User: Which surface does this nanobody cover on its target, an HTH cro/C1-type domain-containing protein from Bacillaceae?

Target: MEFGPILRKMRKSAGLSQEDMAHELHMSISNISRLETGKYELKAIDLLNWVNVTGSQEVLAAMVLGVDVGMLQHALDLISTMAVGFIGGIINGFF

Starting nanobody: DVQLVESGGGLVQPGGSLRLSCAASESIVSLYPMAWYRQGPGEQRELVAVIFPRGTTKYADSVKGRFTISRDNAKNMVYLLMSNLRPEDTAVYYCNRINGEPWGQGTQVTVSS

The two are predicted to dock like this:
């Protein structure tokens, strides 16, 4: 599974630029870009920090439960044109 | 259970200002993205502003330049300073962490001439 595209979707859904994400994670913009393009190995702690900063705990839960991550990314793309609070309520209701 | 208590709402004239406060029962304000949402009559709850753990802020286009989100980590408080209020800002305002539950009762803001 390629985590890079999922990480990018989490960041974009939160409305964060790569510069914002670098600031929030105490990382360089270069490191953010390499994680999103799959050029760096994703460590578990990096994923957890990414999830925490973006508020994307539902994405992590979906990965653990074996739900199709491609379907979740597509839903996140549709949802990024809507209010984040509405989406959060719907996803939490499924758990 | 995290409890969220919103306050500071009221009736205000167009162009007026209000400062909303959010008290959280647990130390979550510094750990998670915290947000203000609003829900107008017959509408769905919408995101208004977010403050991220290290201070990045983001706003809905409809409130940019008029609203400011802030927080006090020591007091576990989140604030929304609303300026130049318009009738379309009329709503019940809620705070929460992003994707969080449960919700508080909210605080009513009514902007009317």
């Amino acid at each position: 599974m390629e985590f890079g595209p999922i990480l990018r979707k989490m960041r974009k859904s939160a409305g964060l630029s790569q510069e914002d994400m670098a600031h929030e994670l105490h990382m360089s913009i270069s490191n953010i870009s390499r994680l999103e393009t799959g050029k760096y190995e994703l460590k578990a702690i990096d994923l957890l920090n990414w999830v925490n900063v973006t508020g994307s705990q539902e994405v992590l839960a979906a990965m653990v439960l074996g739900v199709d991550v491609g379907m979740l990314q597509h839903a996140l793309d549709l949802i990024s044109t809507m209010a984040v609070g509405f989406i959060g309520g719907i996803i939490n209701g499924f758990f | 259970d995290v409890q969220l208590v919103e306050s500071g709402g009221g009736l205000v004239q167009p162009g007026g200002s209000l400062r909303l406060s959010c008290a959280a029962s647990e130390s979550i304000v510094s750990l998670y993205p915290m947000a203000w949402y609003r829900q107008g009559p017959g509408e769905q709850r919408e995101l208004v502003a977010v403050i991220f753990p290290r201070g990045t802020t983001k706003y809905a286009d409809s409130v940019k330049g008029r609203f400011t989100i802030s927080r006090d980590n020591a007091k576990n408080m989140v604030y929304l300073l609303m300026s130049n209020l318009r009738p379309e800002d009329t709503a019940v305002y809620y705070c929460n962490r992003i994707n969080g539950e449960p919700w508080g009762q909210g605080t009513q803001v009514t902007v009317s001439s």

Expert: It covers two neighboring target patches. CDR2 lies across Ala14 to His26, including the acidic helix residues Asp20 and Glu24, while CDR1 and CDR3 meet the helix end and loop around Val53 and Gly55. Numbering is sequential along each chain, with no antibody scheme. All structures and changes in binding here are predictions rather than measurements.

User: With the starting nanobody as the reference, what about mutating its proline 33 to isoleucine and asparagine 99 to valine?

Expert: Pro33 rests against target Val53, and Asn99 hydrogen-bonds to the target's Gly55 backbone. The pair is predicted to be strongly deleterious, with no reliable binding arrangement. Valine has no side-chain hydrogen bond to offer and isoleucine may crowd the helix, but either could be responsible.

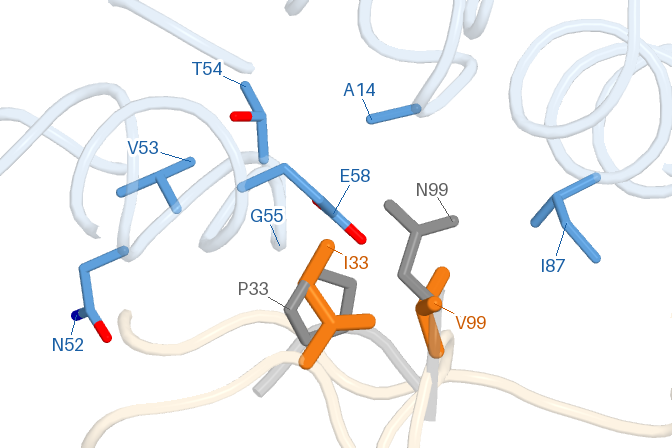
Proline 33 to isoleucine and asparagine 99 to valine near target Val53 and Gly55, with old side chains gray, new ones orange and target residues blue. Each close-up shows one of several predicted models, with close polar atoms joined by dashes; a bond that most other predictions lack is treated as absent in the text.

User: And threonine 56 to arginine with isoleucine 98 to tyrosine?

Expert: Thr56 touches target Asp20 and hydrogen-bonds to Glu24; Ile98 grazes target Thr54 and Gly55. This candidate is predicted to be very harmful and cannot be placed with confidence. Arginine suits an acidic patch in charge, but both replacements may be too bulky.

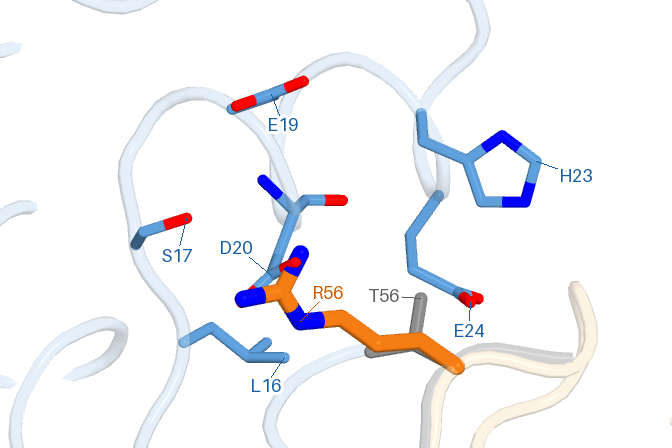
Threonine 56 to arginine, overlaid on the reference pose beside target Asp20 and Glu24.

User: What about arginine 54 to asparagine and asparagine 99 to arginine?

Expert: Arg54 lies along target His23, Glu24 and His26, with hydrogen bonds to each, and Asn99 bonds to target Gly55. The exchange is predicted to be severely deleterious. No dependable complex emerges, perhaps because polar contacts on both patches are disturbed.

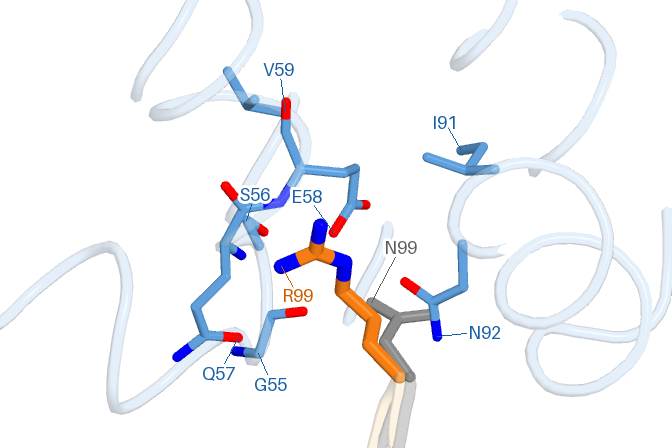
Asparagine 99 to arginine, overlaid on the reference pose near target Gly55, Gln57 and Glu58.

User: Proline 33 to alanine, alone?

Expert: Replacing the CDR1 ring that leans on target Val53 is predicted to be beneficial, and this becomes the reference. Alanine only brushes target Asn52 and Val53, but the nanobody shifts: Tyr32 meets target Asn52, Arg97 hydrogen-bonds to target Gln57, and Ile98 settles against target Gly55. A smaller residue probably lets the loops seat better.

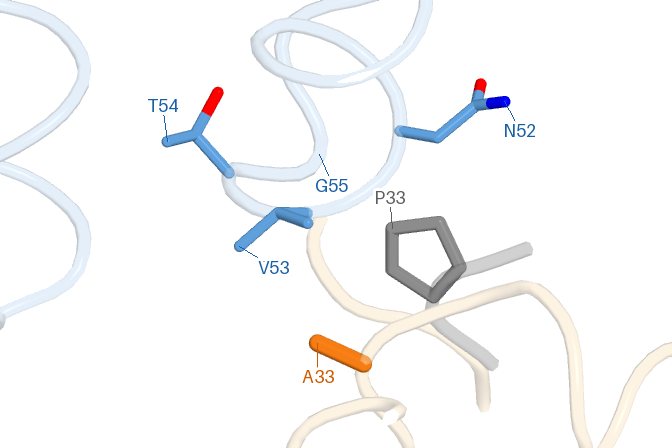
Proline 33 to alanine beside target Asn52 and Val53.

User: How do glycine 55 to arginine and glutamate 101 to lysine fare?

Expert: The nanobody's Gly55 bonds through its backbone to target Glu24, while Glu101 has no lasting contact. Together the mutations are predicted to be helpful, and both carry forward. Arg55 keeps the backbone bond and Lys101 makes no stable contact. Added positive charge may suit the acidic surface, though no new contact shows it.

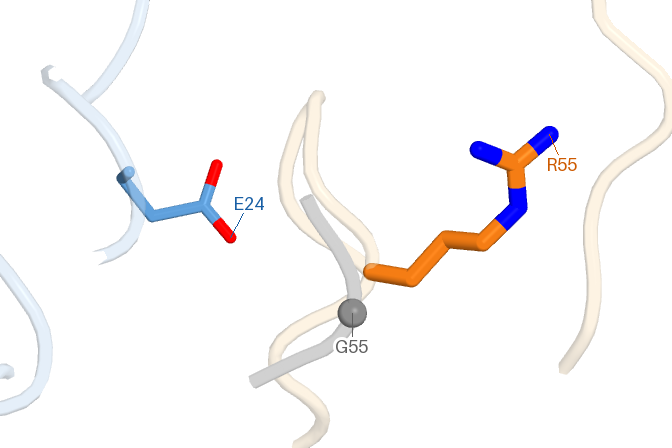
Glycine 55 to arginine beside target Glu24.

User: Leucine 31 to glutamine with phenylalanine 52 to arginine?

Expert: Leu31 skims target Asn52 and Val53. Phe52 sits among target Ala14, Leu16, Glu24 and Val53. The combination is predicted to be highly harmful, leaving the placement uncertain. Burying a charge in that largely nonpolar site is a plausible cause, although the mutations are not separated.

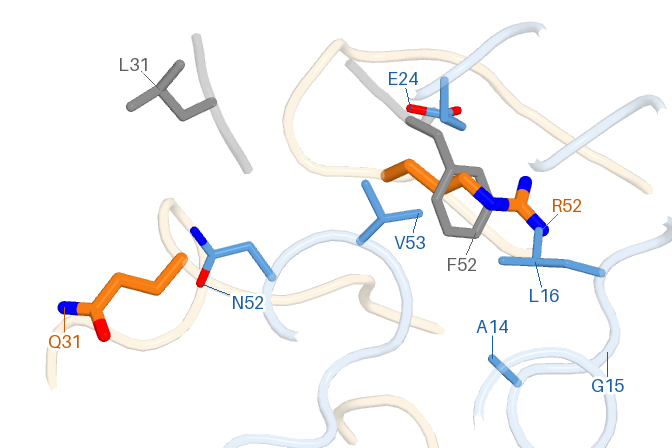
Phenylalanine 52 to arginine and leucine 31 to glutamine near target Ala14, Leu16, Asn52 and Val53.

User: What does threonine 56 to tyrosine do?

Expert: Thr56 fits against target Asp20 and Glu24, bonding to the latter through both side chain and backbone. Tyrosine is predicted to be strongly deleterious. It gains a hydrogen bond to Asp20 but loses the side-chain bond to Glu24, while Phe52 leaves target Ala14 and Arg54 leaves target His23. The ring seems to displace its neighbors.

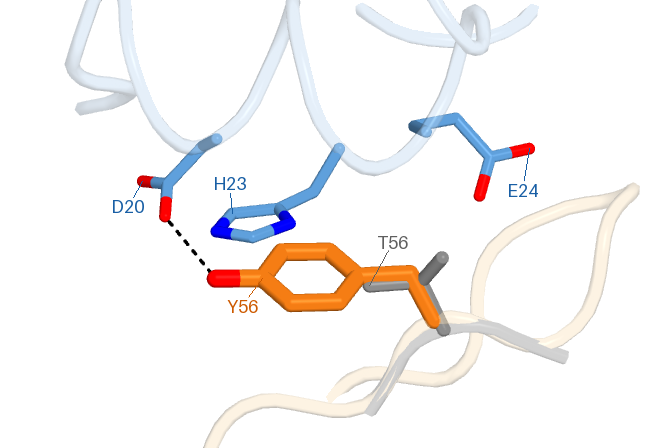
Threonine 56 to tyrosine near target Asp20, His23 and Glu24, with the reference overlaid on the new pose.

User: Proline 53 to methionine plus arginine 54 to alanine?

Expert: Pro53 contacts target Val53, and Arg54 holds target His23 and Glu24. These mutations are predicted to be harmful. Met53 adds contacts with target Asn52 and Glu24, and Ala54 keeps the backbone bonds, but arginine's side-chain bond to the Glu24 backbone disappears. The nanobody also shifts, pulling Tyr32 off Asn52. Either loss could contribute.

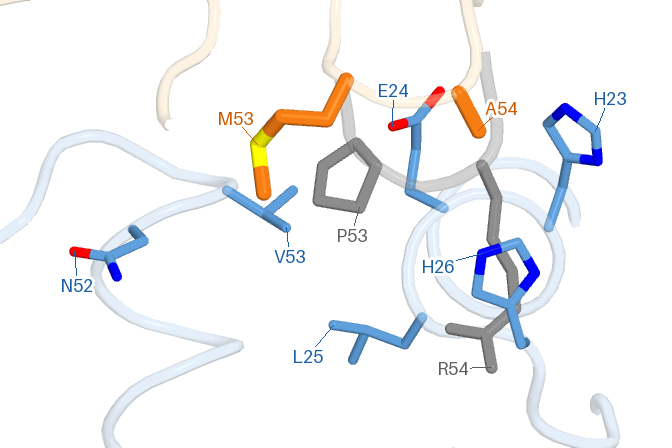
Arginine 54 to alanine and proline 53 to methionine near target His23, Glu24 and Val53.

User: Asparagine 99 to serine?

Expert: Asn99 bonds to the target's Gly55 backbone, and shortening it is predicted to be deleterious. Serine keeps that bond while the nanobody moves, so the contacts offer no clear explanation.

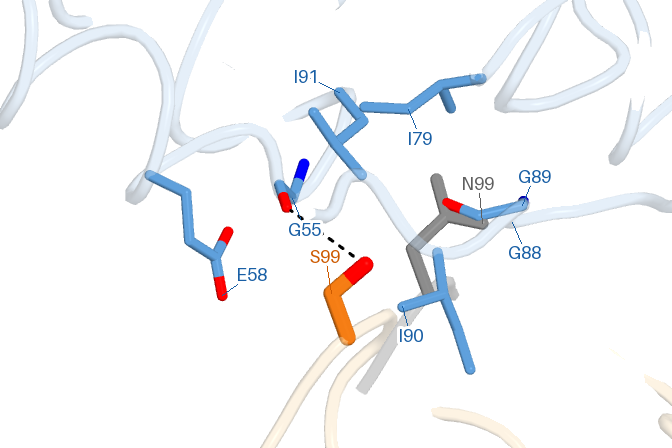
Asparagine 99 to serine near target Gly55 and Glu58.

User: How about threonine 56 to asparagine?

Expert: This again replaces the residue nestled against target Asp20 and Glu24, and it is predicted to be harmful. Asn56 bonds to Glu24 and the Asp20 backbone, and Lys101 gains a salt bridge to target Asp77, yet Arg55 loses its backbone bond to Glu24. As with tyrosine, a larger side chain appears to disturb the surrounding loop.

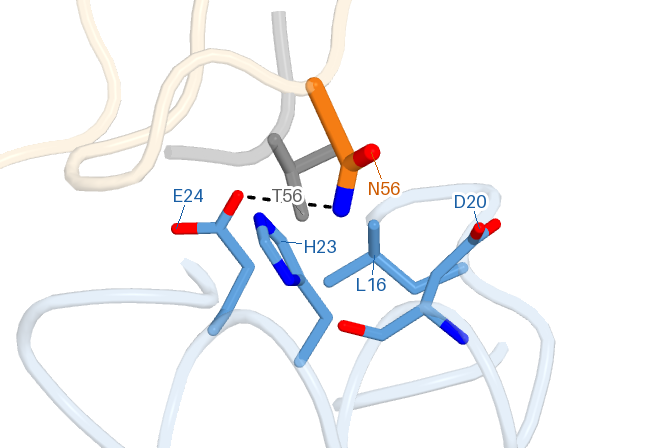
Threonine 56 to asparagine beside target Asp20 and Glu24.

User: Phenylalanine 52 to leucine with proline 53 to histidine?

Expert: Phe52 covers the target site around Ala14 and Leu16, and Pro53 adjoins target Val53. The candidate is predicted to be very deleterious and has no trustworthy fit. Leucine may underfill the site, or losing proline may loosen CDR2.

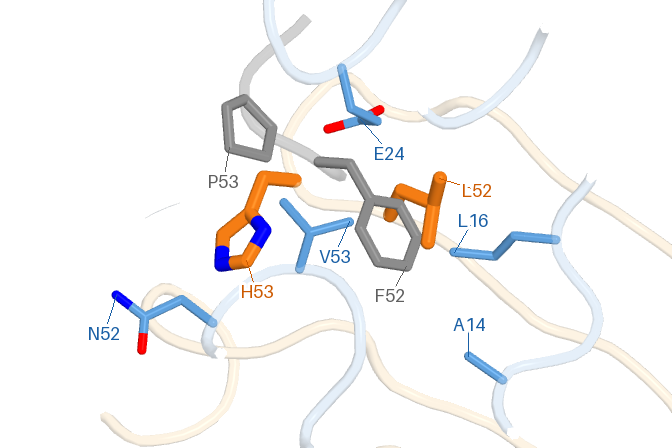
Phenylalanine 52 to leucine and proline 53 to histidine near target Ala14, Leu16 and Val53.

User: And tyrosine 32 to asparagine with phenylalanine 52 to isoleucine?

Expert: Tyr32 leans on target Asn52, and Phe52 spans from target Leu16 to Val53. Removing both rings is predicted to be severely harmful, with no convincing complex. Nonpolar character at position 52 may be insufficient without a broad ring, though the loss of Tyr32 clouds that inference.

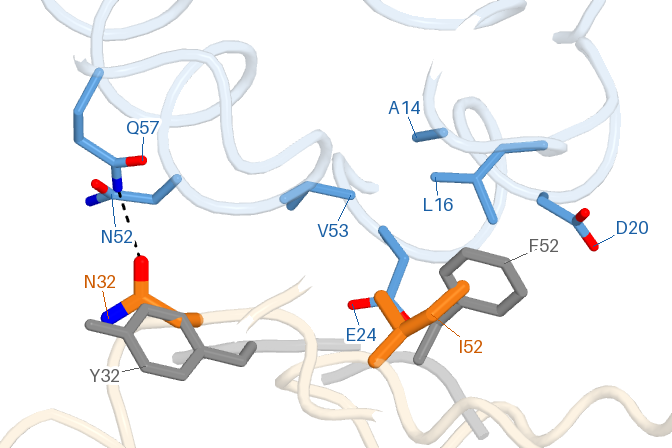
Phenylalanine 52 to isoleucine and tyrosine 32 to asparagine near target Leu16, Asn52 and Val53.

User: Arginine 54 to tyrosine?

Expert: Arg54 lies on target His23 and Glu24, and its side chain bonds to the Glu24 backbone. The mutation is predicted to be strongly harmful. Tyr54 keeps its own backbone bonds and touches target His26, but loses the side-chain bond and the packing on His23. Arginine's flexible reach and charge probably suit this helix end.

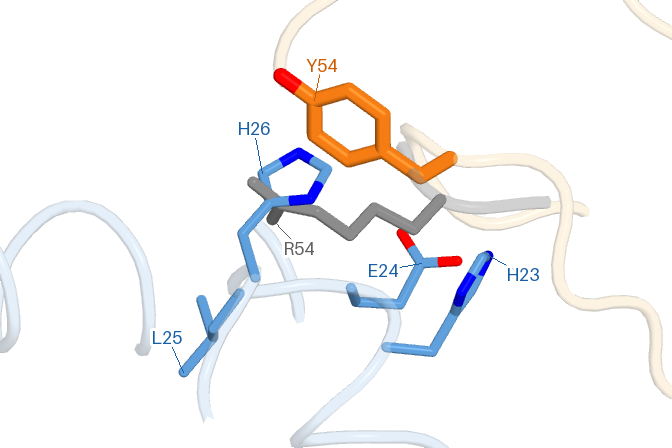
Arginine 54 to tyrosine beside target His23, Glu24 and His26.

User: Isoleucine 98 to leucine together with lysine 101 to glutamine?

Expert: Ile98 rests on target Gly55, and Lys101 has no consistent partner. The pair is predicted to be highly beneficial and becomes the reference. Leu98 stays on Gly55, Gln101 remains unengaged, and Arg54 regains its hydrogen bond to target His26. Leucine's shape may fit better, but neither mutation can take the credit alone.

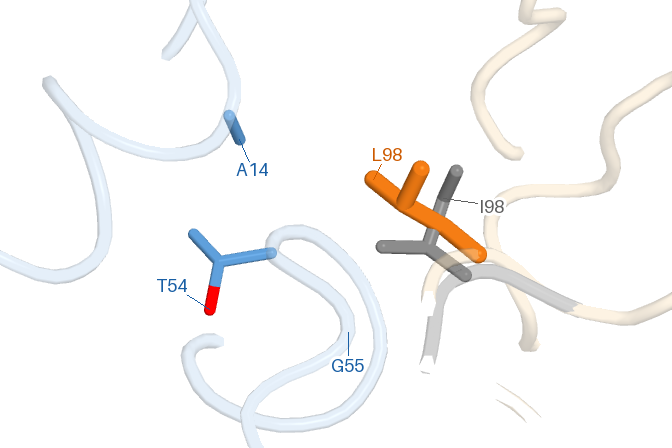
Isoleucine 98 to leucine near target Thr54 and Gly55, with the reference overlaid on the new pose.

User: What happens with arginine 97 to lysine?

Expert: Arg97 hydrogen-bonds to target Gln57 and forms a salt bridge with Glu58. Lysine is predicted to be deleterious. It holds neither partner, the nanobody shifts, and Arg54 loses its bond to target His26. Arginine's branched tip apparently provides something that charge alone cannot.

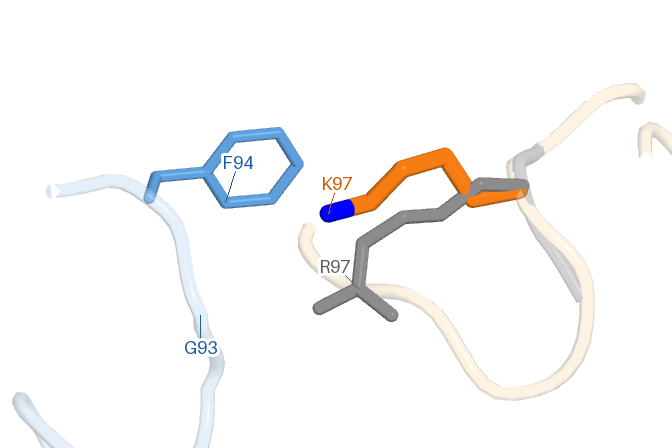
Arginine 97 to lysine near target Gly93 and Phe94, with the reference overlaid on the new pose.

User: Phenylalanine 52 to glutamine and leucine 98 to asparagine?

Expert: Phe52 occupies the site by target Leu16, and Leu98 covers target Gly55. Making both polar is predicted to be very harmful. No reliable arrangement remains, plausibly because nonpolar packing is lost on both patches.

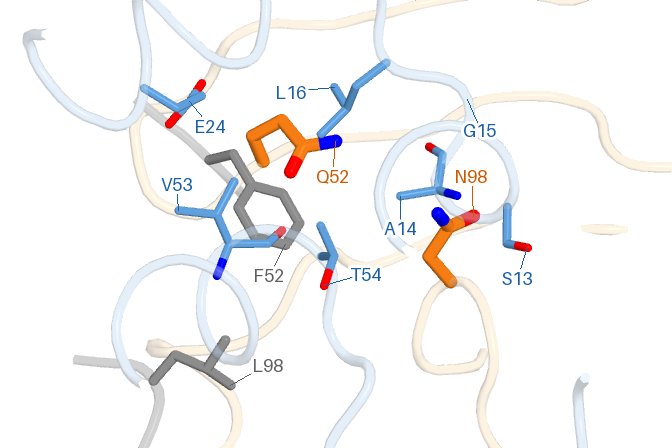
Phenylalanine 52 to glutamine and leucine 98 to asparagine near target Ala14, Leu16 and Val53.

User: Lysine 58 to tyrosine with tyrosine 59 to glutamine?

Expert: Lys58 forms a salt bridge with target Asp20, whereas Tyr59 has no regular contact. This candidate is predicted to be severely deleterious, and its position is unresolved. The lost charge pair is a likely cause, though Tyr59 could support the nanobody's fold.

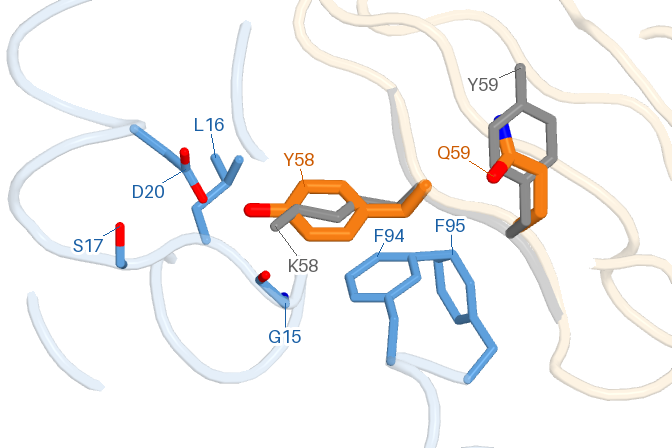
Lysine 58 to tyrosine and tyrosine 59 to glutamine, overlaid on the reference pose near target Leu16 and Asp20.

User: Leucine 31 to tyrosine and arginine 55 to tyrosine?

Expert: Leu31 lightly touches target Asn52 and Val53, and Arg55 bonds to target Glu24 through its backbone. The pair is predicted to be neutral, so the reference stands. Both contacts survive a shift in position, suggesting that these side chains matter relatively little.

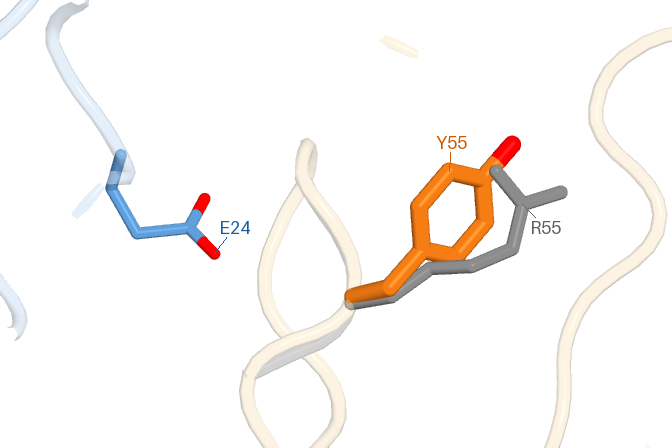
Arginine 55 to tyrosine beside target Glu24, with the reference overlaid on the new pose.

User: Phenylalanine 52 to alanine with arginine 55 to glycine?

Expert: Phe52 links the target's two patches, and Arg55 supplies a backbone bond to target Glu24. The result is predicted to be strongly deleterious. Gly55 keeps that bond, but Ala52 reaches only Glu24. As the nanobody shifts, Ala33 meets target Val53 and Lys58 meets target Leu16, while Arg54 stops packing against target His23. The vacated nonpolar site is the likelier cause, though it is not isolated.

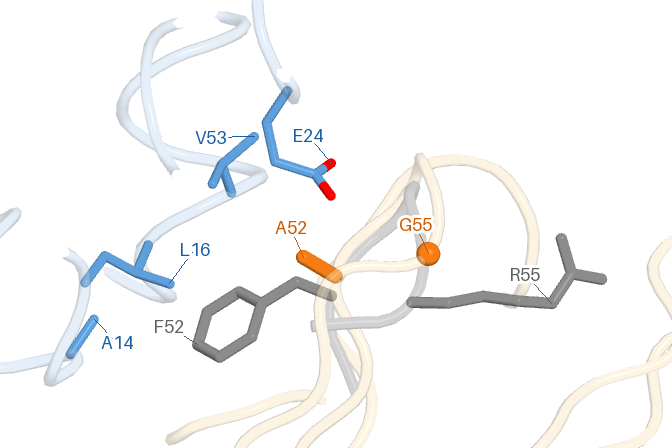
Phenylalanine 52 to alanine and arginine 55 to glycine near target Ala14, Leu16, Glu24 and Val53.

User: Which candidate is best overall?

Expert: The one combining proline 33 to alanine, glycine 55 to arginine, isoleucine 98 to leucine and, in two steps, glutamate 101 to glutamine. It is predicted to bind far better than the start. In its confidently modelled interface, Ala33 forms a backbone-to-backbone hydrogen bond with target Asn52, which proline's nitrogen could not donate.

Final nanobody: DVQLVESGGGLVQPGGSLRLSCAASESIVSLYAMAWYRQGPGEQRELVAVIFPRRTTKYADSVKGRFTISRDNAKNMVYLLMSNLRPEDTAVYYCNRLNGQPWGQGTQVTVSS

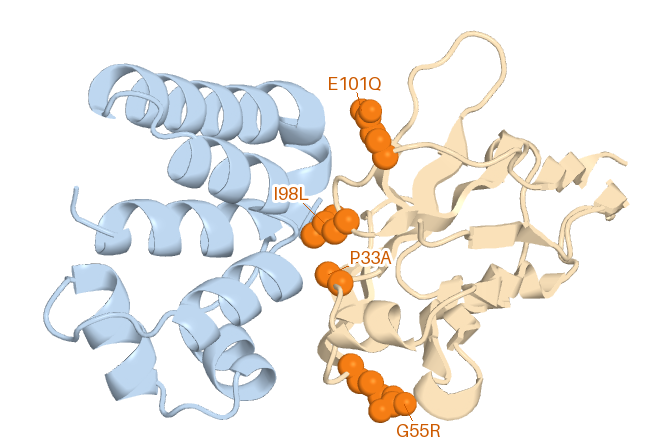
The final complex, with the target pale blue, the nanobody pale orange and side chains that differ from the start as orange spheres.

User: So what does this target want from a binder?

Expert: The predictions favor a CDR2 whose backbone bonds to target His23 and Glu24, with arginine at 54 reaching target His26 and a compact threonine at 56. They also favor keeping Phe52 in the nonpolar site and Lys58 opposite target Asp20, although those were only changed alongside other residues.

On the other patch, they favor a small alanine at 33 by target Asn52, arginine at 97 for target Gln57 and Glu58, and nonpolar Leu98 with hydrogen-bonding Asn99 at target Gly55. Nanobody positions 31 and 55 appear more tolerant. The predictions argue against enlarging position 56, shrinking Phe52 or making it polar, replacing Arg54 or Arg97, and gaining a contact at the expense of its neighbors.